# Nanobody side chains at a mixed hydrophobic and acidic site

The site on this SRPBCC family protein from Frankia posed a problem of mixed chemistry. Nonpolar side chains, which favor burial, lay beside carboxylates, which are costly to strip of water.

Target sequence: MGDVASSRRHVWVEAAAERVWALVGDPGAIAAWFPSIVACEMSGSTRTCTLRSGEVVAEEIITVDDALMRLQYRIVRGIDVESHLGTVDVIPDGNHRCLVLYATDVRPDDLAGPLGTSVERALDLLAERFEQPSTRPD

Starting nanobody: QVQLVESGGGLVQPGGSLRLSCAASRSLSSGTMMGWYRQAPGKERESVASHGGSGSKYYADSVKGRFTISRDNAKNTVYLQMNSLKPEDTAVYYCTTFDFADFERSWGQGTQVTVSS

Predicted starting complex, target first:
């Protein structure tokens, strides 16, 4: 078996951290911003996601910490990982932007790169969501 | 919309060998796992072996030391060499791909492997 490998991606978002956290810090809202997830259902701490492919992936929510603006979860069923921990952090930078970090720790280790690619796509779309042209002054 | 075509299944006596092949209809990214699942009658489909584009390999405990997965990226093909076959290995074997970069999965139609005396 491979060792645990890590990836981490980031994006700057032109919005206050609290606005971004309202979306990414809600575990049940992941389908609104993660492009391959079309539906999401919460039951207690279990998040069940339906992928565009039709597959159903079960995840366990480990951490939702509003003070840190940190969400952590594990994939537990539905796709082949031996172990997985996803971590999303929102870090304020003044009142008008924030840094979003999204880390993946995974086994087997060659999944870290591909999962980093899927995360990067999700982060890019997240940032675009908050950078709409309608923010132009009158 | 990757098509996967398995071959190499059949009937074999205990202790025998088979080699399964699975060809993808087009080139797959290095972020795509190719592998094999199996499903015996009345049982859930289970992972058997997987091969990452960068060379990582996974084997279920029940097949370690008997099965070997290999991958030819130039031919978009994964192989499963199955040695020392046991009746418990009897199942439909499905080729599968999963692209962790976009969470897309494809399945083959399955090939029957039967191990009996």
């Amino acid at each position: 078996m491979g060792d645990v490998a890590s990836s981490r991606r980031h994006v700057w978002v032109e919005a206050a951290a609290e606005r971004v956290w309202a979306l990414v810090g809600d575990p049940g809202a992941i389908a609104a911003w993660f492009p391959s997830i079309v539906a999401c259902e919460m039951s207690g701490s279990t998040r069940t996601c339906t992928l565009r492919s039709g597959e159903v992936v079960a995840e366990e929510i480990i951490t939702v910490d509003d003070a840190l603006m940190r969400l952590q979860y594990r994939i537990v069923r539905g796709i082949d990982v031996e172990s997985h921990l996803g971590t999303v952090d929102v870090i304020p930078d003044g009142n008008h932007r924030c840094l979003v970090l999204y880390a993946t720790d995974v086994r087997p280790d060659d999944l870290a790169g591909p999962l980093g690619t899927s995360v990067e796509r999700a982060l890019d779309l997240l940032a675009e969501r908050f950078e709409q042209p309608s923010t132009r002054p009158d | 919309q990757v098509q996967l075509v398995e071959s190499g299944g059949g009937l074999v006596q205990p202790g025998g060998s088979l080699r399964l092949s699975c060809a993808a209809s087009r080139s797959l990214s290095s972020g795509t796992m190719m592998g094999w699942y199996r499903q015996a009658p009345g049982k859930e489909r289970e992972s058997v072996a997987s091969h990452g584009g960068s060379g990582s390999k996974y084997y279920a405990d029940s097949v370690k030391g008997r099965f070997t997965i290999s991958r030819d990226n130039a031919k978009n093909t994964v192989y499963l060499q199955m040695n020392s076959l046991k009746p418990e290995d009897t199942a439909v074997y499905y080729c599968t791909t999963f692209d962790f970069a976009d969470f897309e999965r494809s399945w083959g139609q399955g090939t029957q492997v039967t191990v009996s005396s």

Every structure and effect on binding described here was computed by a predictive model, not measured. Numbering is sequential along each chain, and residues belong to the binder unless labelled as the target's.

Initially, F98, F100 and F103 in CDR3 covered a hydrophobic patch including target F34, I79, L111 and L115. R105 formed a salt bridge with target E55, while S54 and S56 in CDR2 hydrogen-bonded to target D110. Each variant was built from, and compared with, the best design so far, termed the baseline.

## F103D

Were the binder to take on F103D, the predicted result would be a loss of binding. F103 had rested against target F34, S36, L51 and L115, and the variant could not be placed reliably. A carboxylate probably suited this largely nonpolar pocket poorly, and the baseline stood.

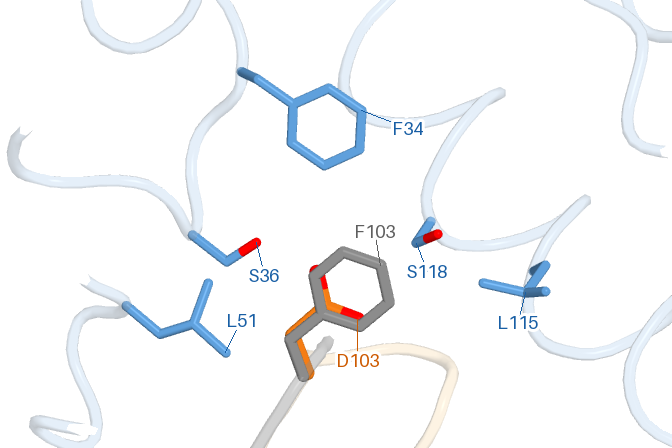
F103D overlaid on the earlier pose near target F34, L51 and L115, with the old side chain gray, the new orange and target residues blue. Only one of the repeated predictions is pictured each time, with dashes for its possible hydrogen bonds; the discussion ignores those that don't recur across predictions.

## G31A, S50Y, S56W and R105K

Following G31A, S50Y, S56W and R105K, predicted binding was reduced. With no dependable pose, the cause remained open, although tryptophan removed the serine hydroxyl that had bonded to target D110, and two new rings may have crowded CDR2. The changes were dropped.

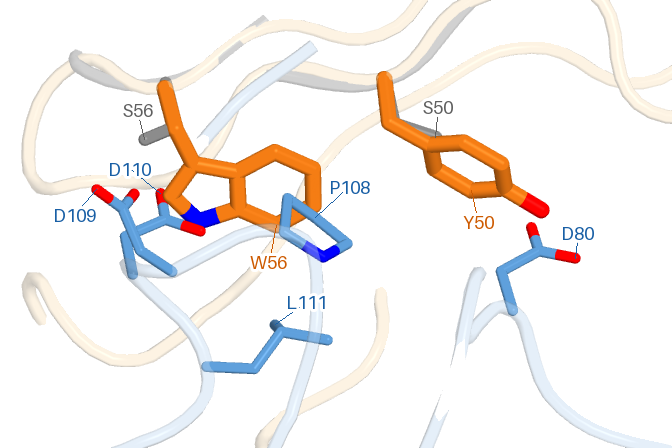
S56W and S50Y overlaid on the earlier pose near target D80, P108 and D110.

## S56K, F100W and E104D

The variant carrying S56K, F100W and E104D was modelled as a looser binder than the baseline and was discarded. F100 had nestled among target I79, V81, L111, P114 and L115, whereas E104 only grazed target R52. The new pose was uncertain, and no single change could be blamed.

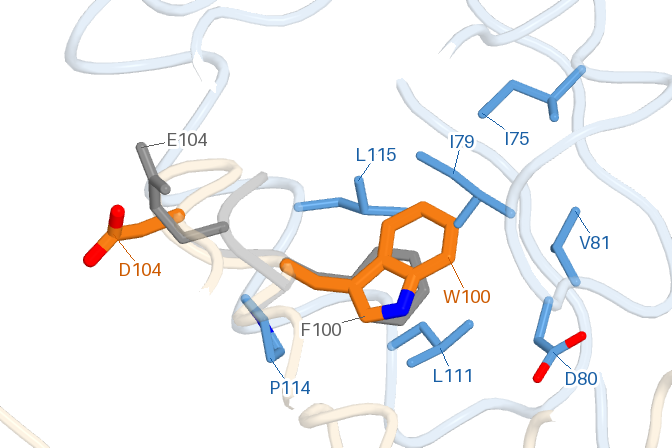
F100W and E104D with target I79, V81, L111 and L115.

## G31V and S56D

The predicted binding call for G31V and S56D was a loss, and neither was kept. G31 in CDR1 had scarcely reached target P114. No reliable pose emerged, but aspartate at 56 would replace a hydrogen-bond donor with a like charge beside target D110, making repulsion plausible.

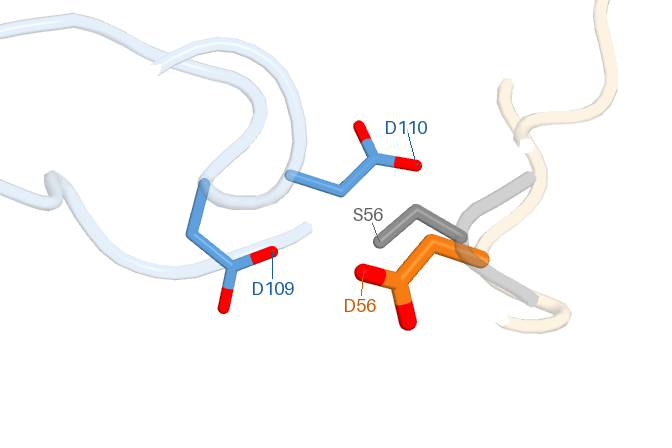
S56D overlaid on the earlier pose near target D109 and D110.

## Y58S

Were the binder to adopt Y58S, the expected result would be improved binding. Neither residue at this CDR2 position held a steady contact. Elsewhere, S54 gained a backbone hydrogen bond to target D110 and F100 lost one to target S118, an exchange that did not explain the gain. Y58S entered the baseline.

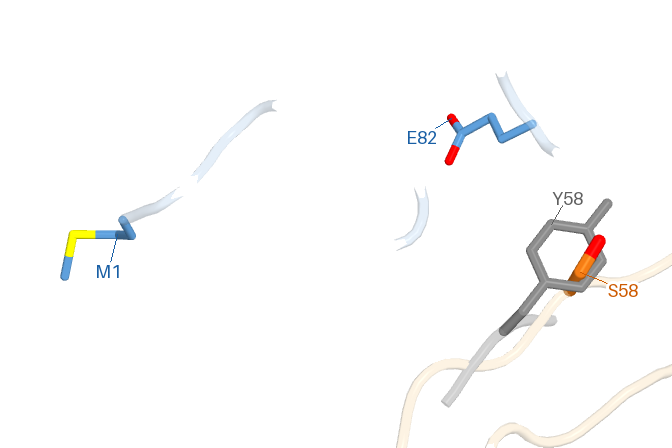
Y58S with target M1 and E82.

## K57T and R105Y

Following K57T and R105Y, computed binding was enhanced, and both were retained. Position 57 made no lasting contact before or after. Y105 gave up the salt bridge but lay against target L51 and E55 and hydrogen-bonded to the backbone of target G78. A ring tipped with a hydroxyl may suit this partly polar rim, although other contacts also moved, including a restored bond from the F100 backbone to target S118.

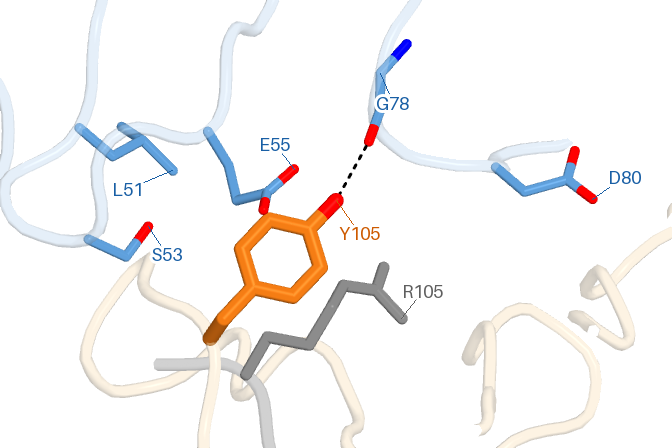
R105Y with target L51, E55 and G78.

## S29N, F98Y, A101T and F103Y

With S29N, F98Y, A101T and F103Y, the nanobody was predicted to bind far more loosely than the baseline, which stood. S29 had bonded to target D110, while the three CDR3 residues had covered target F34, I79, P114 and their neighbors. Burying added hydroxyls there may have been costly, but no trustworthy pose was available to confirm it.

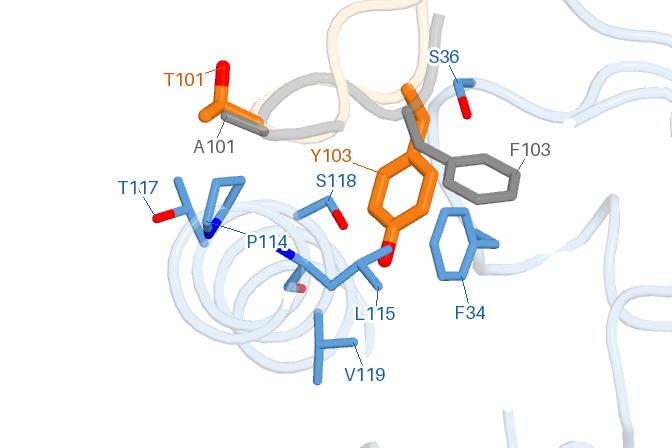
F103Y and A101T overlaid on the earlier pose near target F34, P114 and T117.

## G31A, G53P, F103L and Y105F

For G31A, G53P, F103L and Y105F, the computed binding call was a loss. P53 exchanged a backbone hydrogen bond to target D80 for contact with target L111, and L103 kept target F34 but no longer reached target I79 or L115. F105 lacked the hydroxyl to bond with target G78, while A31 remained peripheral. These effects could not be separated, and the set was dropped.

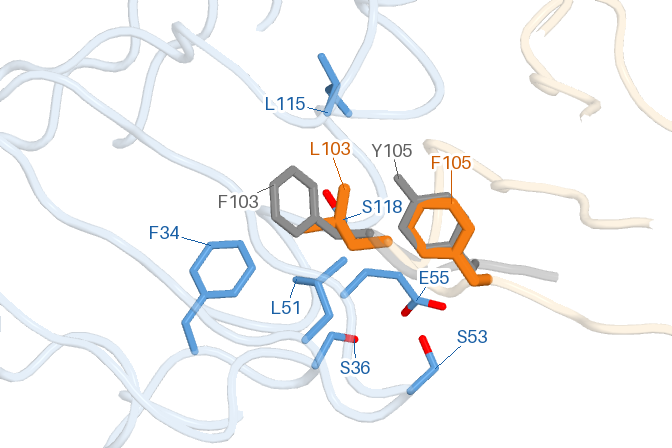
F103L and Y105F with target F34, S36, L51 and E55.

## G52F, S56N and S58L

Were CDR2 to take on G52F, S56N and S58L, binding would be predicted to improve. These positions had made little contact in the baseline. In a shifted pose, F52 covered target D80, P108 and L111, N56 met target P108, and L58 lay along target D80, V81 and E82. Y37, S47 and S50 also gained hydrogen bonds to target D80, plausibly compensating for its burial. All three changes were carried forward.

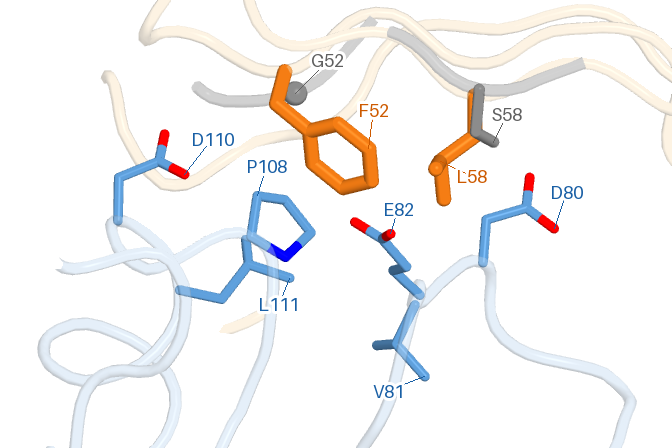
G52F and S58L near target D80, E82, P108 and L111, with the old binder overlaid on the new pose.

## S50G, G53S and L58F

Following S50G, G53S and L58F, modelled binding was sharply reduced. Glycine removed the hydroxyl bonded to target D80, Y37 and S47 lost their bonds to the same carboxylate, and F58 merely brushed it. A new bond from S53 to target D110 apparently could not offset these losses. The baseline was unchanged.

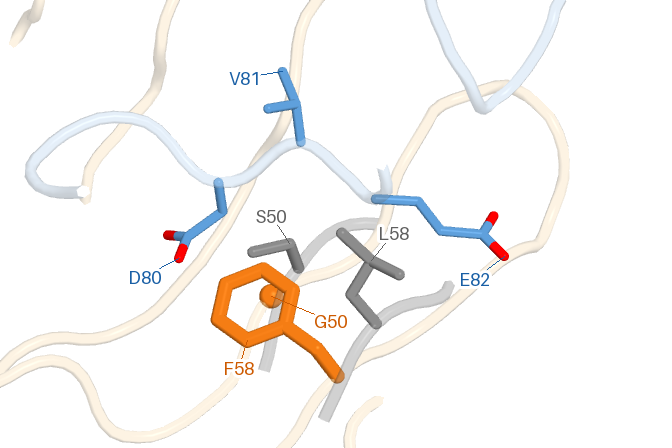
L58F and S50G with target D80, V81 and E82.

## S54D, F100D and F103W

The combination of S54D, F100D and F103W gave a far looser predicted binder and was rejected. The nanobody adopted a different pose, with D100 lacking steady contact, W103 against target S83 and L85, and D54 near the like charges of target D65 and D66. Placing a charge at the center of the hydrophobic patch probably contributed.

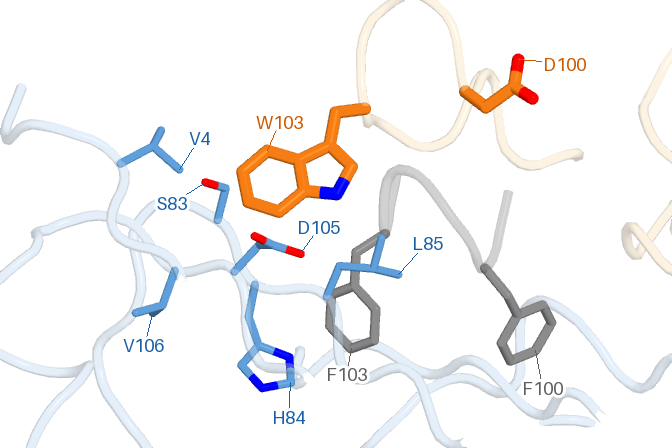
F103W and F100D with target S83, H84 and L85, the old binder overlaid on the new pose.

## S54K and A101V

The predicted binding call for S54K and A101V was a gain, and both joined the baseline. K54 lost the serine's side-chain bond to target D110 but kept the backbone bond, and its charge may have complemented this acidic stretch. V101 preserved contact with target P114 and T117 and gained a backbone bond to target S118 as F100 lost its own. G53 and N56 added bonds to target D110 and D109, respectively.

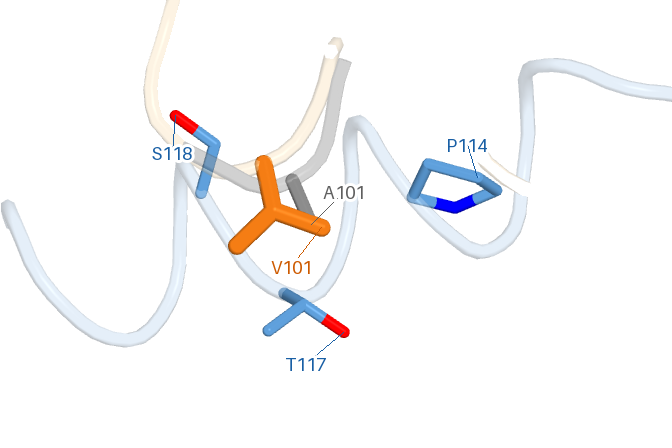
A101V with target P114, T117 and S118.

## M33S, S50I, G53P and F103L

Were the binder to acquire M33S, S50I, G53P and F103L, the modelled result would be improved binding. S33 withdrew from target D80, while I50 and P53 traded hydrogen bonds for packing against target D80 and D110, respectively. L103 met target F34 and S36 instead of target I79, L115 and S118. The contacts did not readily explain the gain, but all four changes were kept. G53P and F103L had earlier appeared in a losing variant, so their value may depend on context.

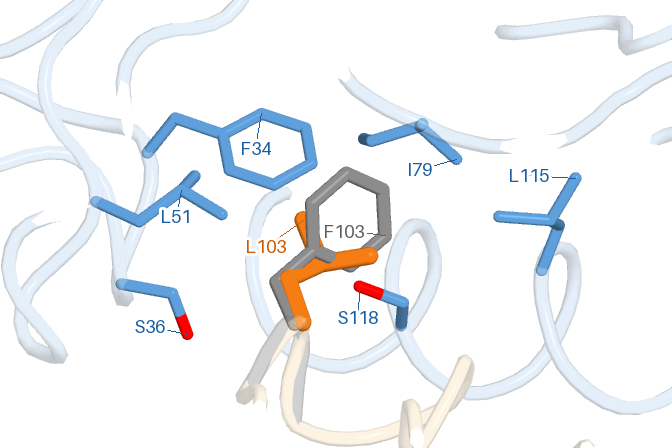
F103L with target F34, S36, I79 and L115.

## I50R, L103N and Y105F

Following I50R, L103N and Y105F, predicted binding was reduced. R50 formed a salt bridge with target D80, and N103 hydrogen-bonded to target S36 and S118. However, position 103 lost its contact with target F34, and position 105 its bond to target G78. The new polar pairings may not have repaid their desolvation, and none was retained.

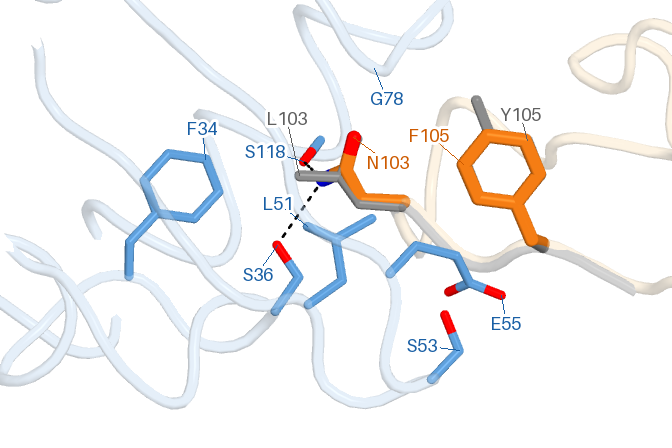
Y105F and L103N with target F34, S36, E55 and G78.

## F100W and Y105V

With F100W and Y105V, the nanobody was computed to bind more loosely than the baseline, which remained in place. W100 kept the phenylalanine's contacts and added target D80. V105 touched only target E55, losing target L51 and the bonds to target S53 and G78, which suggested that it was the costlier change.

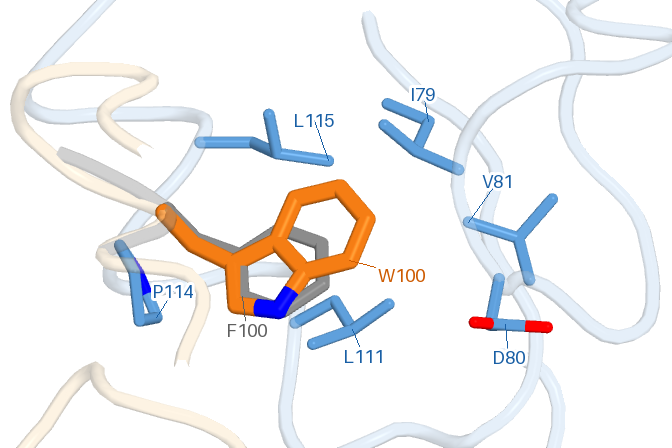
F100W with target I79, D80, L111 and L115.

## L58M and L103T

The predicted binding call for L58M and L103T was a large loss, and both were discarded. L58 had contacted target E82, and L103 target F34 and S36. The variant could not be positioned with confidence, though threonine may have been too short and polar for that pocket.

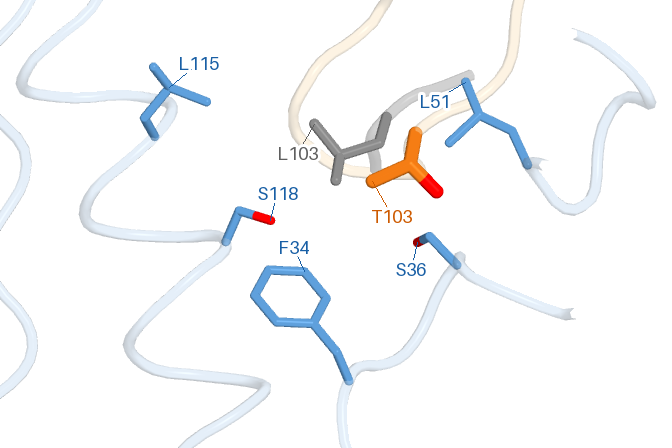
L103T overlaid on the earlier pose near target F34, S36 and L115.

## What the predictions favored

The best design was the variant that introduced M33S, S50I, G53P and F103L: QVQLVESGGGLVQPGGSLRLSCAASRSLSSGTSMGWYRQAPGKERESVAIHFPKGNTLYADSVKGRFTISRDNAKNTVYLQMNSLKPEDTAVYYCTTFDFVDLEYSWGQGTQVTVSS

Its interface was confidently modelled, and its predicted binding was far better than that of the starting nanobody.

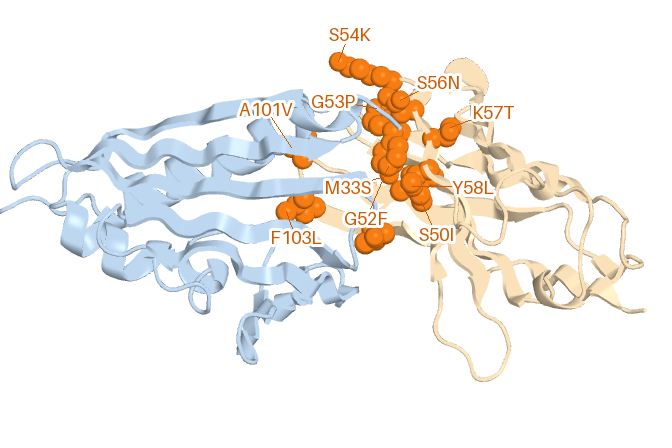
The final complex, with the target pale blue, the binder pale orange and side chains differing from the start as orange spheres.

In CDR3, the predictions favored nonpolar side chains over the hydrophobic patch: phenylalanines at 98 and 100 around target I79, valine at 101 against target P114, and leucine or phenylalanine at 103 near target F34. At the rim they favored tyrosine at 105, which both covered target L51 and bonded to target G78.

Around the acidic residues, they favored packing from I50, F52, P53 and L58, accompanied by hydrogen-bond donors: framework Y37 and S47 for target D80, and N56 and the CDR2 backbone for target D109 and D110. They disfavored variants with aspartate at 54, 56 or 100, polar residues at 103, or loss of the tyrosine at 105. Since most changes were tested together, these preferences were largely inferred from combinations.